# Eight-oxo-dGTP diphosphatase and a nanobody, substitution by substitution

The starting design was a nanobody set against two helical stretches, and the loop between them, near the C-terminus of an 8-oxo-dGTP diphosphatase from Clostridia. All three CDRs and part of the framework took part.

Target sequence: MAEYWDIYNKNFEKINKRVKRGDKLEDDEYHLVINAWIVNSKGEFLITQRVATKPHPLMWECTGGSAIEGDNPLDACVREIKEEVGLDIDVKTARHIGTTIRYYKNCPDILDVWLFKSDADISEITIQEEEVNDVMWADKKKILDLHYAGKFEANAFFGDVISKSEF

Starting nanobody: QVQLQESGGGLVQAGGSLRLSCAASGNTDSIESYGWYRQAPGKEREFVAGIIQGDTIYADSVKGRFTISRDNAKNTVYLQMNSLKPEDTAVYYCAAIRIDGRLYYWGQGTQVTVSS

Modelled complex:
């Protein structure tokens, strides 16, 4: 079944248009992508490793993905978190980190970055094995080690999240 | 579209100090973090020190002896190297890592030689 994306303008407003996932977008048209960071009371972040068979194989990252038709940003975060790591995240803990535009050729997007809180134990995590190879709670040092080793997929606001986020 | 120029390398006696500089120019707004790496002859390039928004991280082999810092006004990253040892001899490279974490910009390197 085909997935559709709602289309946004540069001011982060939905316009009356949707496109099939993977189709070329026009100039001045954007789809919404979210990043959802999760931090626990120990100051650790939940990070996942991409499967070896997908692009950027075995890279570590926070949860993220494209919003689908009908999503607002928090809907997309909750859905992606549930799909990738099996958690029912509490939207009341959500904190907006930032929003920016990424100008990819033929598929520009709006990246919307959020932070959530959870003290779920690692035993409560259920990874989506088709997409996720491994998962861990990682402190700042571990994430920075991965980053400088070229093994962490950082995105906009990475520094803000890692350096300034507190439970 | 980011250019990095290292300077400050040279020959120094063991126990001595050197300060490396890395001047960044071009589209530096796209840069998330800076780091220093080094490569000794016949060895793989290894991480030395990194800086992101004032947070610093060091390889175990240099912790306590090296200090990374940044001057935002000059768009320059520094590596202060104290208590140098012969095993610190290498070409030192400045790196700038893009916001997406996948694209690295590298300088041409500056030689550091520590004589015993």
């Amino acid at each position: 079944m085909a997935e559709y994306w709602d289309i946004y303008n540069k001011n982060f407003e939905k316009i009356n248009k949707r496109v099939k996932r993977g189709d070329k977008l026009e100039d001045d048209e954007y789809h919404l992508v979210i990043n959802a960071w999760i931090v626990n009371s120990k100051g650790e972040f939940l990070i996942t490793q991409r499967v070896a068979t997908k692009p950027h194989p075995l890279m570590w990252e926070c949860t993220g993905g494209s919003a689908i038709e009908g999503d607002n940003p928090l809907d997309a975060c909750v859905r992606e978190i549930k799909e990738e790591v099996g958690l029912d995240i509490d939207v009341k803990t959500a904190r907006h980190i930032g929003t920016t535009i990424r100008y990819y050729k033929n598929c520009p997007d709006i990246l919307d970055v959020w932070l959530f809180k959870s003290d779920a134990d690692i035993s409560e995590i259920t990874i989506q094995e088709e997409e996720v190879n491994d998962v861990m709670w990682a402190d700042k040092k571990k994430i920075l080690d991965l980053h400088y080793a070229g093994k962490f997929e950082a995105n906009a606001f990475f520094g803000d999240v890692i350096s300034k986020s507190e439970f | 579209q980011v250019q990095l120029q290292e300077s400050g390398g040279g020959l120094v006696q063991a126990g001595g100090s050197l300060r490396l500089s890395c001047a960044a120019s071009g589209n530096t707004d796209s840069i998330e973090s800076y780091g220093w790496y080094r490569q000794a002859p016949g060895k793989e390039r290894e991480f030395v020190a990194g800086i992101i928004q004032g947070d610093t991280i060091y390889a175990d082999s240099v912790k306590g002896r090296f200090t990374i810092s940044r001057d935002n006004a000059k768009n320059t990253v520094y590596l202060q190297m104290n208590s140098l040892k012969p095993e610190d001899t290498a070409v030192y490279y400045c790196a700038a890592i893009r916001i997406d974490g996948r694209l690295y910009y590298w300088g041409q390197g500056t030689q550091v030689t520590v004589s015993s």

Residues are numbered sequentially along each chain, not by an antibody scheme. All structures here were modelled, and every verdict on binding is a prediction from those models rather than a measurement.

On the first helix, the target's Y148 sat among the nanobody's Y34, Y37, F47, I51, I57 and I97, while neighbouring H147 took a hydrogen bond from the nanobody's S33. CDR2 reached across to the target's F158, G159, D160 and S163 on the second helix. CDR3 lay along the connecting loop, near the target's G150, E153 and A156.

## Y34->H

The first mutant, Y34->H in CDR1, was predicted to be neutral and was not kept. Position 34 hydrogen-bonded to the target's Y148 through its backbone, and histidine did the same. A main-chain bond can survive a change of side chain, which probably explains the indifference.

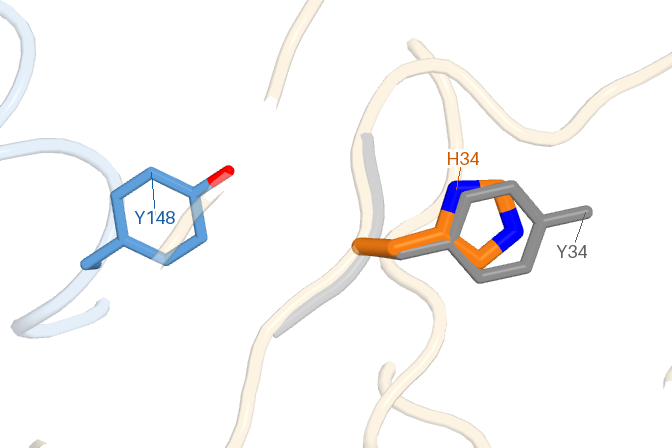
Y34->H near the target's Y148, with the old side chain in gray, the new one in orange and target residues in blue. Here and below, any dashes link polar atoms that lie close in one sampled model; the text follows the consensus of the predictions, so the two can differ.

## Q53->R, D55->V and R102->L

Together, Q53->R and D55->V in CDR2 and R102->L in CDR3 were predicted to strengthen binding, and this mutant became the best design so far. Arginine at 53 stayed against the target's G159 and turned a hydrogen bond with D160 into a salt bridge. Valine at 55 gave up a salt bridge to the target's K140 and a hydrogen bond to S163, resting against S163 instead. Leucine at 102 traded a salt bridge with the target's E153 for nonpolar contact with M59 and F152.

A positive charge suits acidic D160, but the three substitutions arrived together, so none could claim the gain alone.

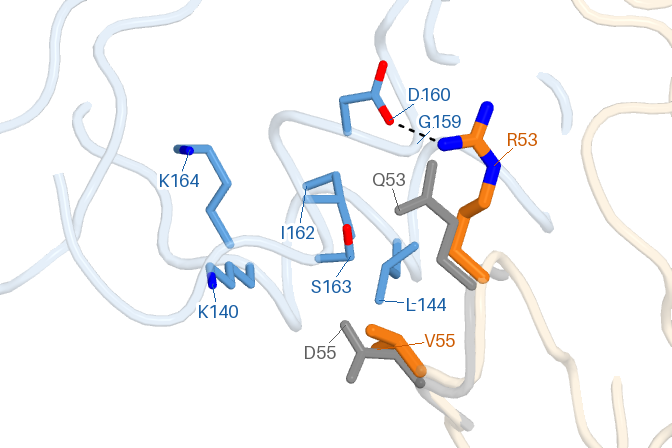
Q53->R and D55->V, with target residues including K140, G159, D160 and S163.

## I51->P

I51->P in CDR2 scored far below the best design so far. The isoleucine's backbone had hydrogen-bonded to the target's Y148, and with proline the complex could not be modelled reliably. Proline has no amide hydrogen and restricts the main chain, so it may have disturbed the geometry behind that bond.

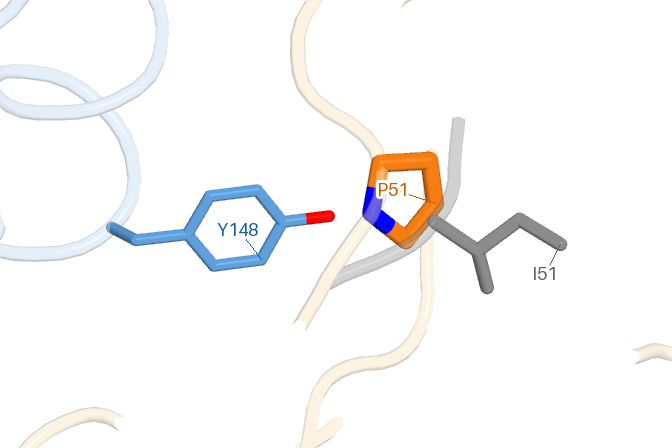
I51->P, superimposed on the earlier design's pose, beside the target's Y148.

## G50->Y

Next door, G50->Y was predicted to be strongly deleterious. The glycine had only grazed the target's Y148, and the mutant found no dependable binding position. Slight contact need not mean spare room: the missing side chain may be what let Y148 fit.

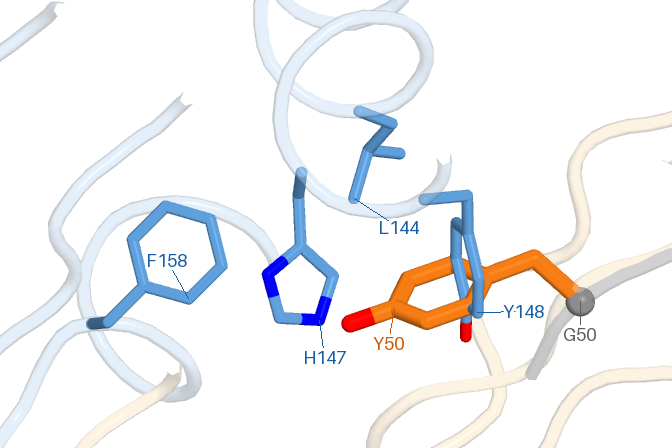
G50->Y, superimposed on the earlier design's pose, with the target's L144, H147, Y148 and F158.

## S33->W and I97->Y

Pairing S33->W in CDR1 with I97->Y in CDR3 was expected to hurt badly. The serine had hydrogen-bonded to the target's H147, and the isoleucine had lain against H147 and Y148. With two large aromatics there, the model gave no trustworthy arrangement. Crowding is plausible, though either substitution could have been responsible.

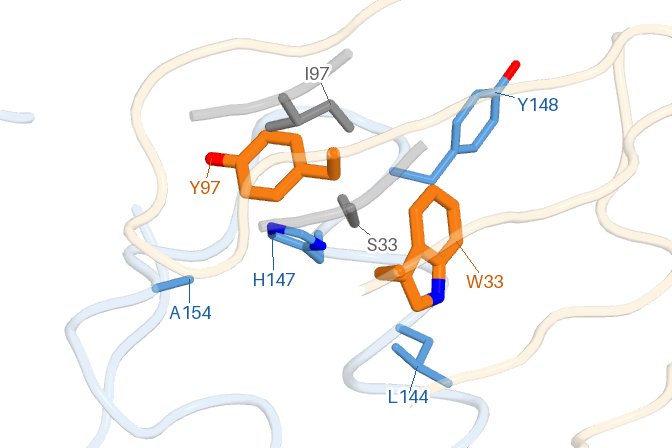
I97->Y and S33->W, with the target's L144, H147, Y148 and A154.

## I51->V and I57->K

The CDR2 pair I51->V and I57->K was predicted to destabilize the complex substantially. Valine preserved the backbone bond to the target's Y148. Isoleucine at 57 had covered the target's L144, D145 and Y148. Lysine still reached Y148 and formed a salt bridge with D145, but it lost L144 and came close to the target's K141.

Repulsion between the lysines may have outweighed the new ion pair, although a cost from the valine cannot be excluded.

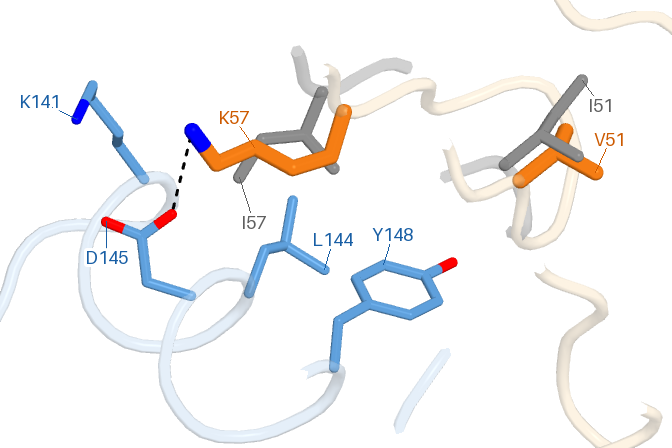
I57->K and I51->V, with the target's K141, L144, D145 and Y148.

## G35->N and I99->R

A mutant combining G35->N in CDR1 with I99->R in CDR3 scored well below the best design so far. G35 had lightly brushed the target's Y148, while I99 had rested on the target's A154, N155 and F158. The mutant's placement was too uncertain to interpret. Asparagine may have crowded Y148, or arginine may have suited an uncharged patch poorly.

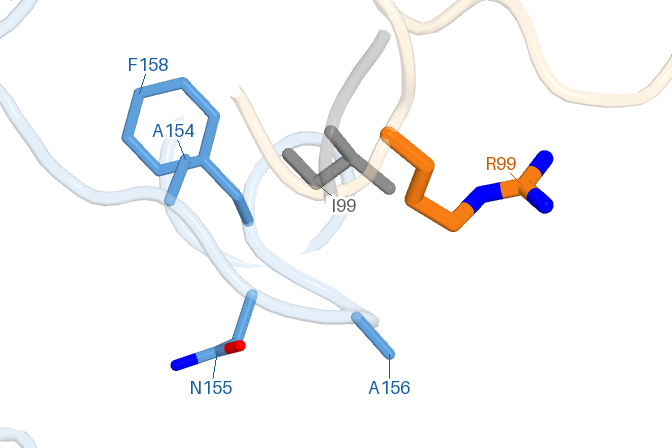
I99->R, superimposed on the earlier design's pose, with the target's A154, N155, A156 and F158.

## Y104->F

Y104->F in CDR3 was predicted to be beneficial and was carried forward. The tyrosine had hydrogen-bonded to the backbone of the target's H147 and G150. Phenylalanine lost those bonds, stayed against G150 and gained contact with Y148.

A hydroxyl must shed water to enter an interface, so its hydrogen bonds are not always a net gain. Here a plain ring seems to have suited the end of the helix better.

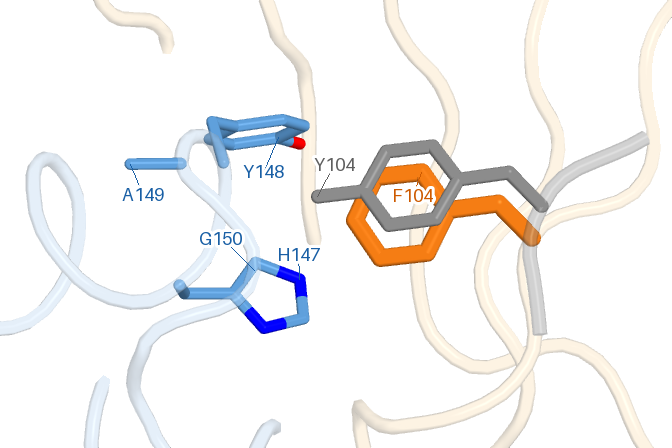
Y104->F, with the target's H147, Y148, A149 and G150.

## Y34->D

Y34->D made no appreciable difference to predicted binding, and tyrosine stayed. Aspartate maintained the backbone bond to the target's Y148, just as histidine had. With such different side chains scoring alike, this position appeared to contribute mainly through its main chain.

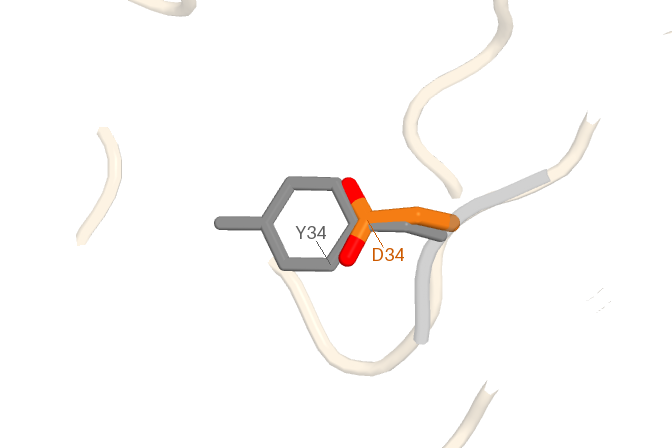
Y34->D, with no target residue near enough to be drawn.

## S33->G, G50->V and I57->L

The combination of S33->G in CDR1 with G50->V and I57->L in CDR2 was predicted to weaken binding sharply. All three original residues had touched the target's Y148, with S33 also bonding to H147 and I57 also meeting L144. No reliable complex emerged. The result fitted the idea that position 50 has little room, but losing the serine hydroxyl or reshaping residue 57 could also explain it.

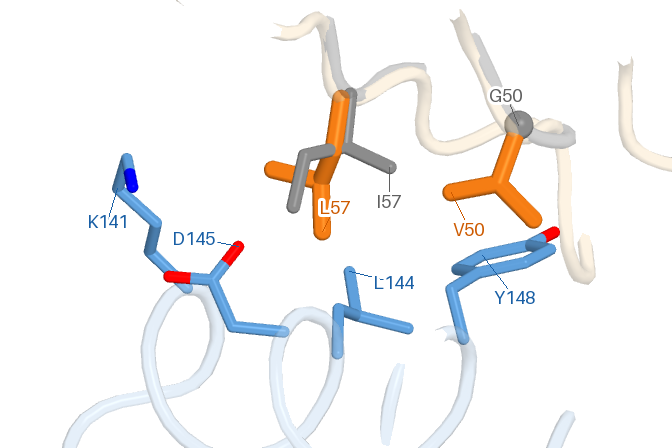
I57->L and G50->V, superimposed on the earlier design's pose, with the target's K141, L144, D145 and Y148.

## I97->G and L102->F

In CDR3, I97->G with L102->F was expected to hurt considerably. Glycine abandoned the isoleucine's contacts with the target's H147 and Y148. Residue 102, which had been touching the target's H56 and E153, now met M59, G150 and E153.

The nanobody also shifted, losing the main-chain hydrogen bond from its D100 to the target's A154 and the contact between its F104 and the target's G150. A gap left at 97 may have unsettled CDR3, though the larger ring at 102 could have contributed.

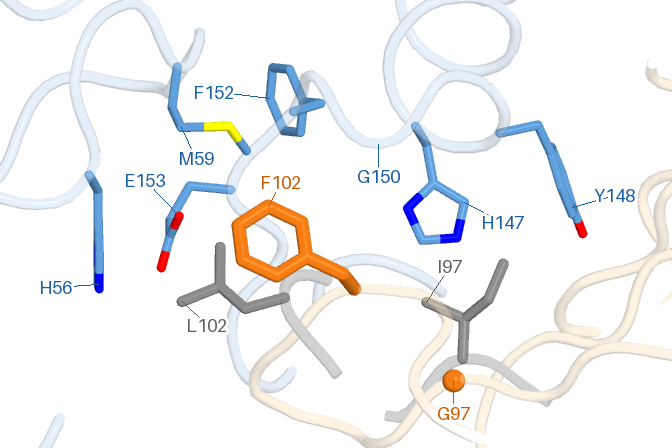
L102->F and I97->G, with target residues including H56, M59, H147, Y148 and E153.

## R53->G

R53->G in CDR2 scored below the best design so far. Arginine had lain across the target's G159 and S163 and paired with D160, whereas glycine offered only a backbone hydrogen bond to S163. The side chain evidently contributed, whether through its charge, its reach along the helix or both.

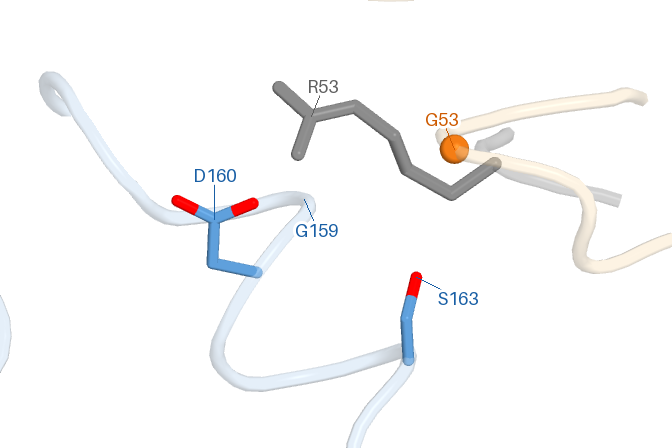
R53->G, with the target's G159, D160 and S163.

## G35->R and D100->M

G35->R in CDR1 and D100->M in CDR3 were together predicted to be highly deleterious. G35 had sat at the fringe of the target's Y148, and D100 had shared a main-chain bond with the target's A154. The mutant could not be placed with confidence. Methionine can in principle make the same backbone bond, which puts more suspicion on the bulky arginine without proving the case.

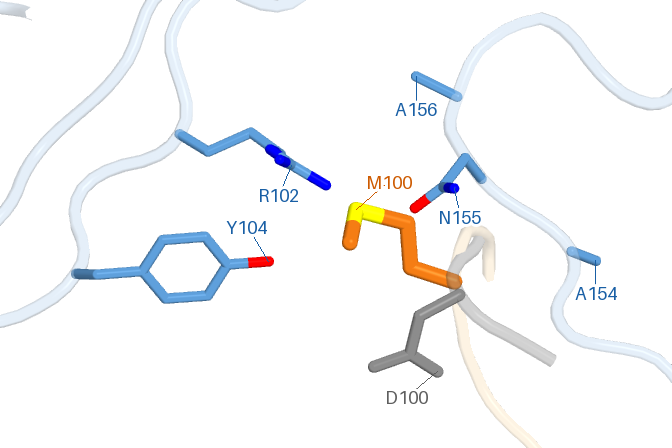
D100->M, with the target's R102, Y104, A154, N155 and A156.

## I97->N

On its own, I97->N in CDR3 was predicted to destabilize the complex markedly. Asparagine still touched the target's H147 but no longer Y148. Elsewhere, the nanobody's D100 lost its bond to the target's A154, and F104 left the target's G150.

The same neighbouring contacts had vanished in the mutant with glycine at 97. This suggests that the isoleucine both covered Y148 and held the rest of CDR3 in position.

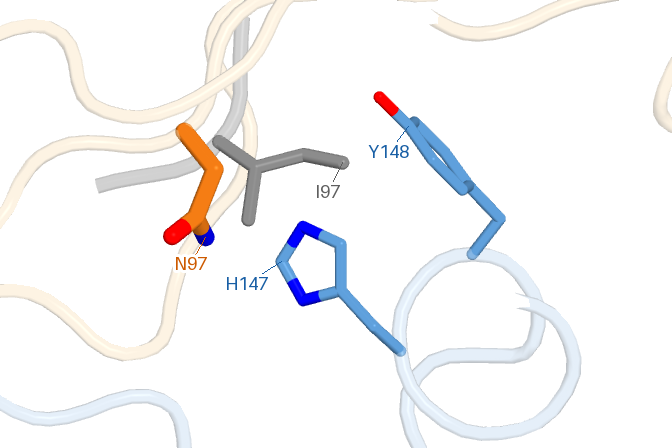
I97->N, with the target's H147 and Y148.

## S30->I and I52->L

S30->I in CDR1 together with I52->L in CDR2 scored above the best design so far and replaced it. Neither residue at 30 made lasting contact with the target. Leucine at 52 lay against the target's F158 and G159, as isoleucine had, while the nanobody's S33 gained a hydrogen bond to the target's Y148.

A subtle change in fit may have helped, but the contacts do not reveal which substitution mattered.

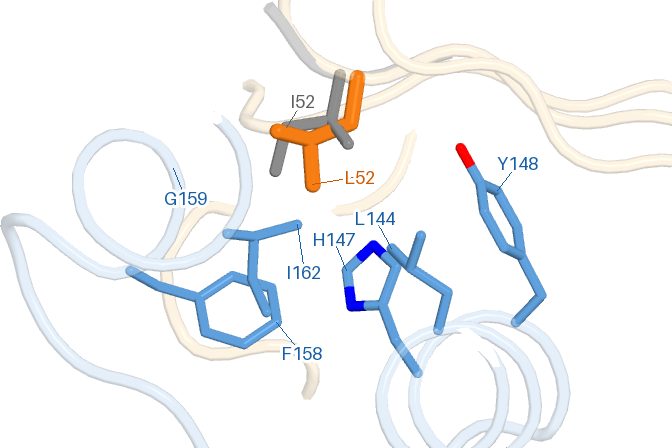
I52->L, with target residues including L144, F158, G159 and I162.

## I57->Y, I97->T and D100->N

With I57->Y in CDR2 and I97->T and D100->N in CDR3, binding was predicted to weaken greatly. Tyrosine at 57 retained the target's L144 and Y148 and added hydrogen bonds to D145 and the backbone of K141. Asparagine at 100 kept the bond to the target's A154 and also engaged N155 and A156.

Threonine at 97, however, reached H147 without Y148, and the nanobody's S33, Y34 and F104 each lost an interaction with that tyrosine. New contacts at the edges apparently could not offset a looser hold on Y148, consistent with the result for I97->N.

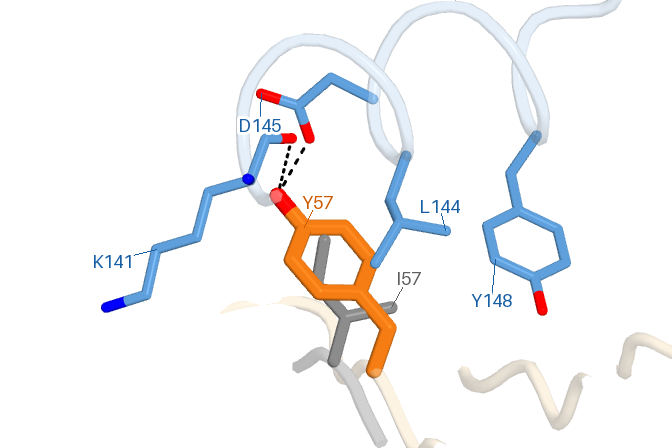
I57->Y, with the target's K141, L144, D145 and Y148.

## I57->Q

I57->Q in CDR2 was predicted to be neutral, so isoleucine remained. Glutamine exchanged contact with the target's L144 and Y148 for hydrogen bonds to D145 and the backbone of K141. The nanobody's S33 and Y34 also lost their bonds to Y148. Gains and losses seem to have balanced, so an uncharged polar residue was tolerable here.

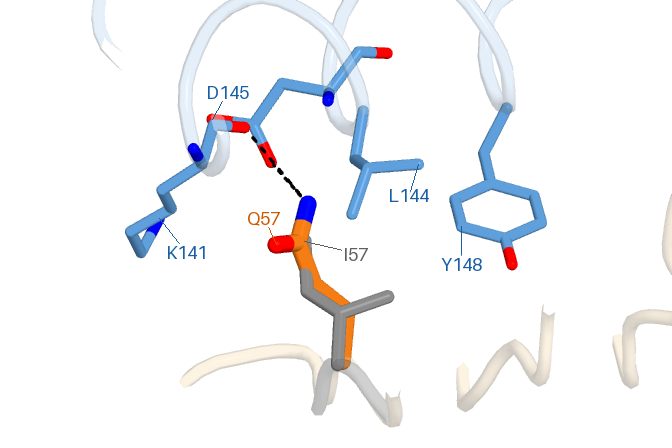
I57->Q, with the target's K141, L144, D145 and Y148.

## L102->R

Restoring the original CDR3 residue with L102->R left predicted binding about the same, and leucine was retained. Leucine had leaned on the target's E153, while arginine formed a salt bridge with it and reached H56 and M59. Ion pairs that compete with water often add little. This near tie hints that the earlier gain from Q53->R, D55->V and R102->L came mostly from CDR2, although the background had since changed.

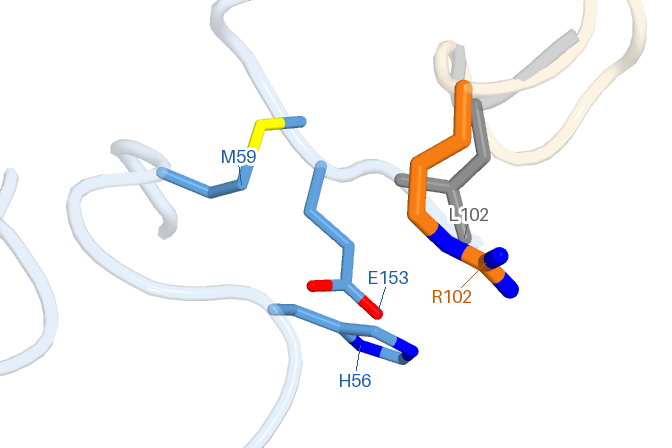
L102->R, with the target's H56, M59 and E153.

## What this target wants from a binder

The best design overall carried S30->I, I52->L, Q53->R, D55->V, R102->L and Y104->F. It scored far above the starting nanobody, and its interface was modelled with confidence.

Final nanobody: QVQLQESGGGLVQAGGSLRLSCAASGNTDIIESYGWYRQAPGKEREFVAGILRGVTIYADSVKGRFTISRDNAKNTVYLQMNSLKPEDTAVYYCAAIRIDGLLFYWGQGTQVTVSS

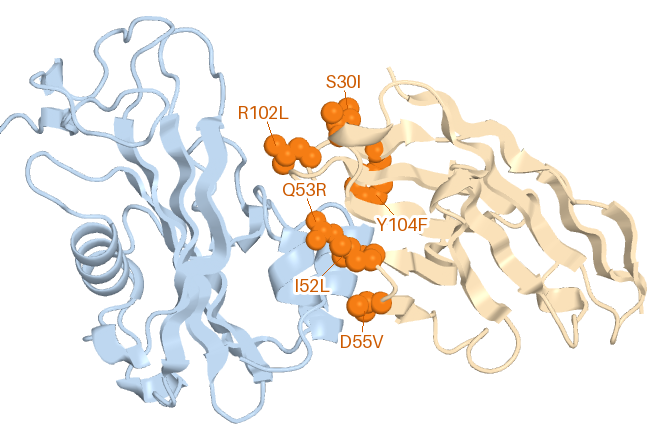
The whole final complex, with the target in pale blue, the nanobody in pale orange and the side chains that differ from the start as orange spheres.

The predictions favor a close fit around the target's H147 and Y148. On the nanobody, that means hydrophobic isoleucine at 97 and phenylalanine in preference to tyrosine at 104. The best design also kept hydrogen-bonding S33, framework residues Y37 and F47, and the backbone bonds from 34 and 51 to Y148 and from 100 to the target's A154.

Along the second helix, the models favor arginine at 53, facing the target's D160. It was accompanied by nonpolar L52 over F158 and G159 and V55 against S163, though neither was tested alone. Other nanobody positions were more forgiving: 34 accepted histidine or aspartate, 57 accepted glutamine, and 102 did equally well with leucine or arginine.

The predictions argue against proline at 51, bulk at 50, glycine at 53 and a small or polar residue at 97. Enlarging G35, or placing a positive charge at 57 near the target's K141, also looks risky, although those substitutions were only seen alongside others.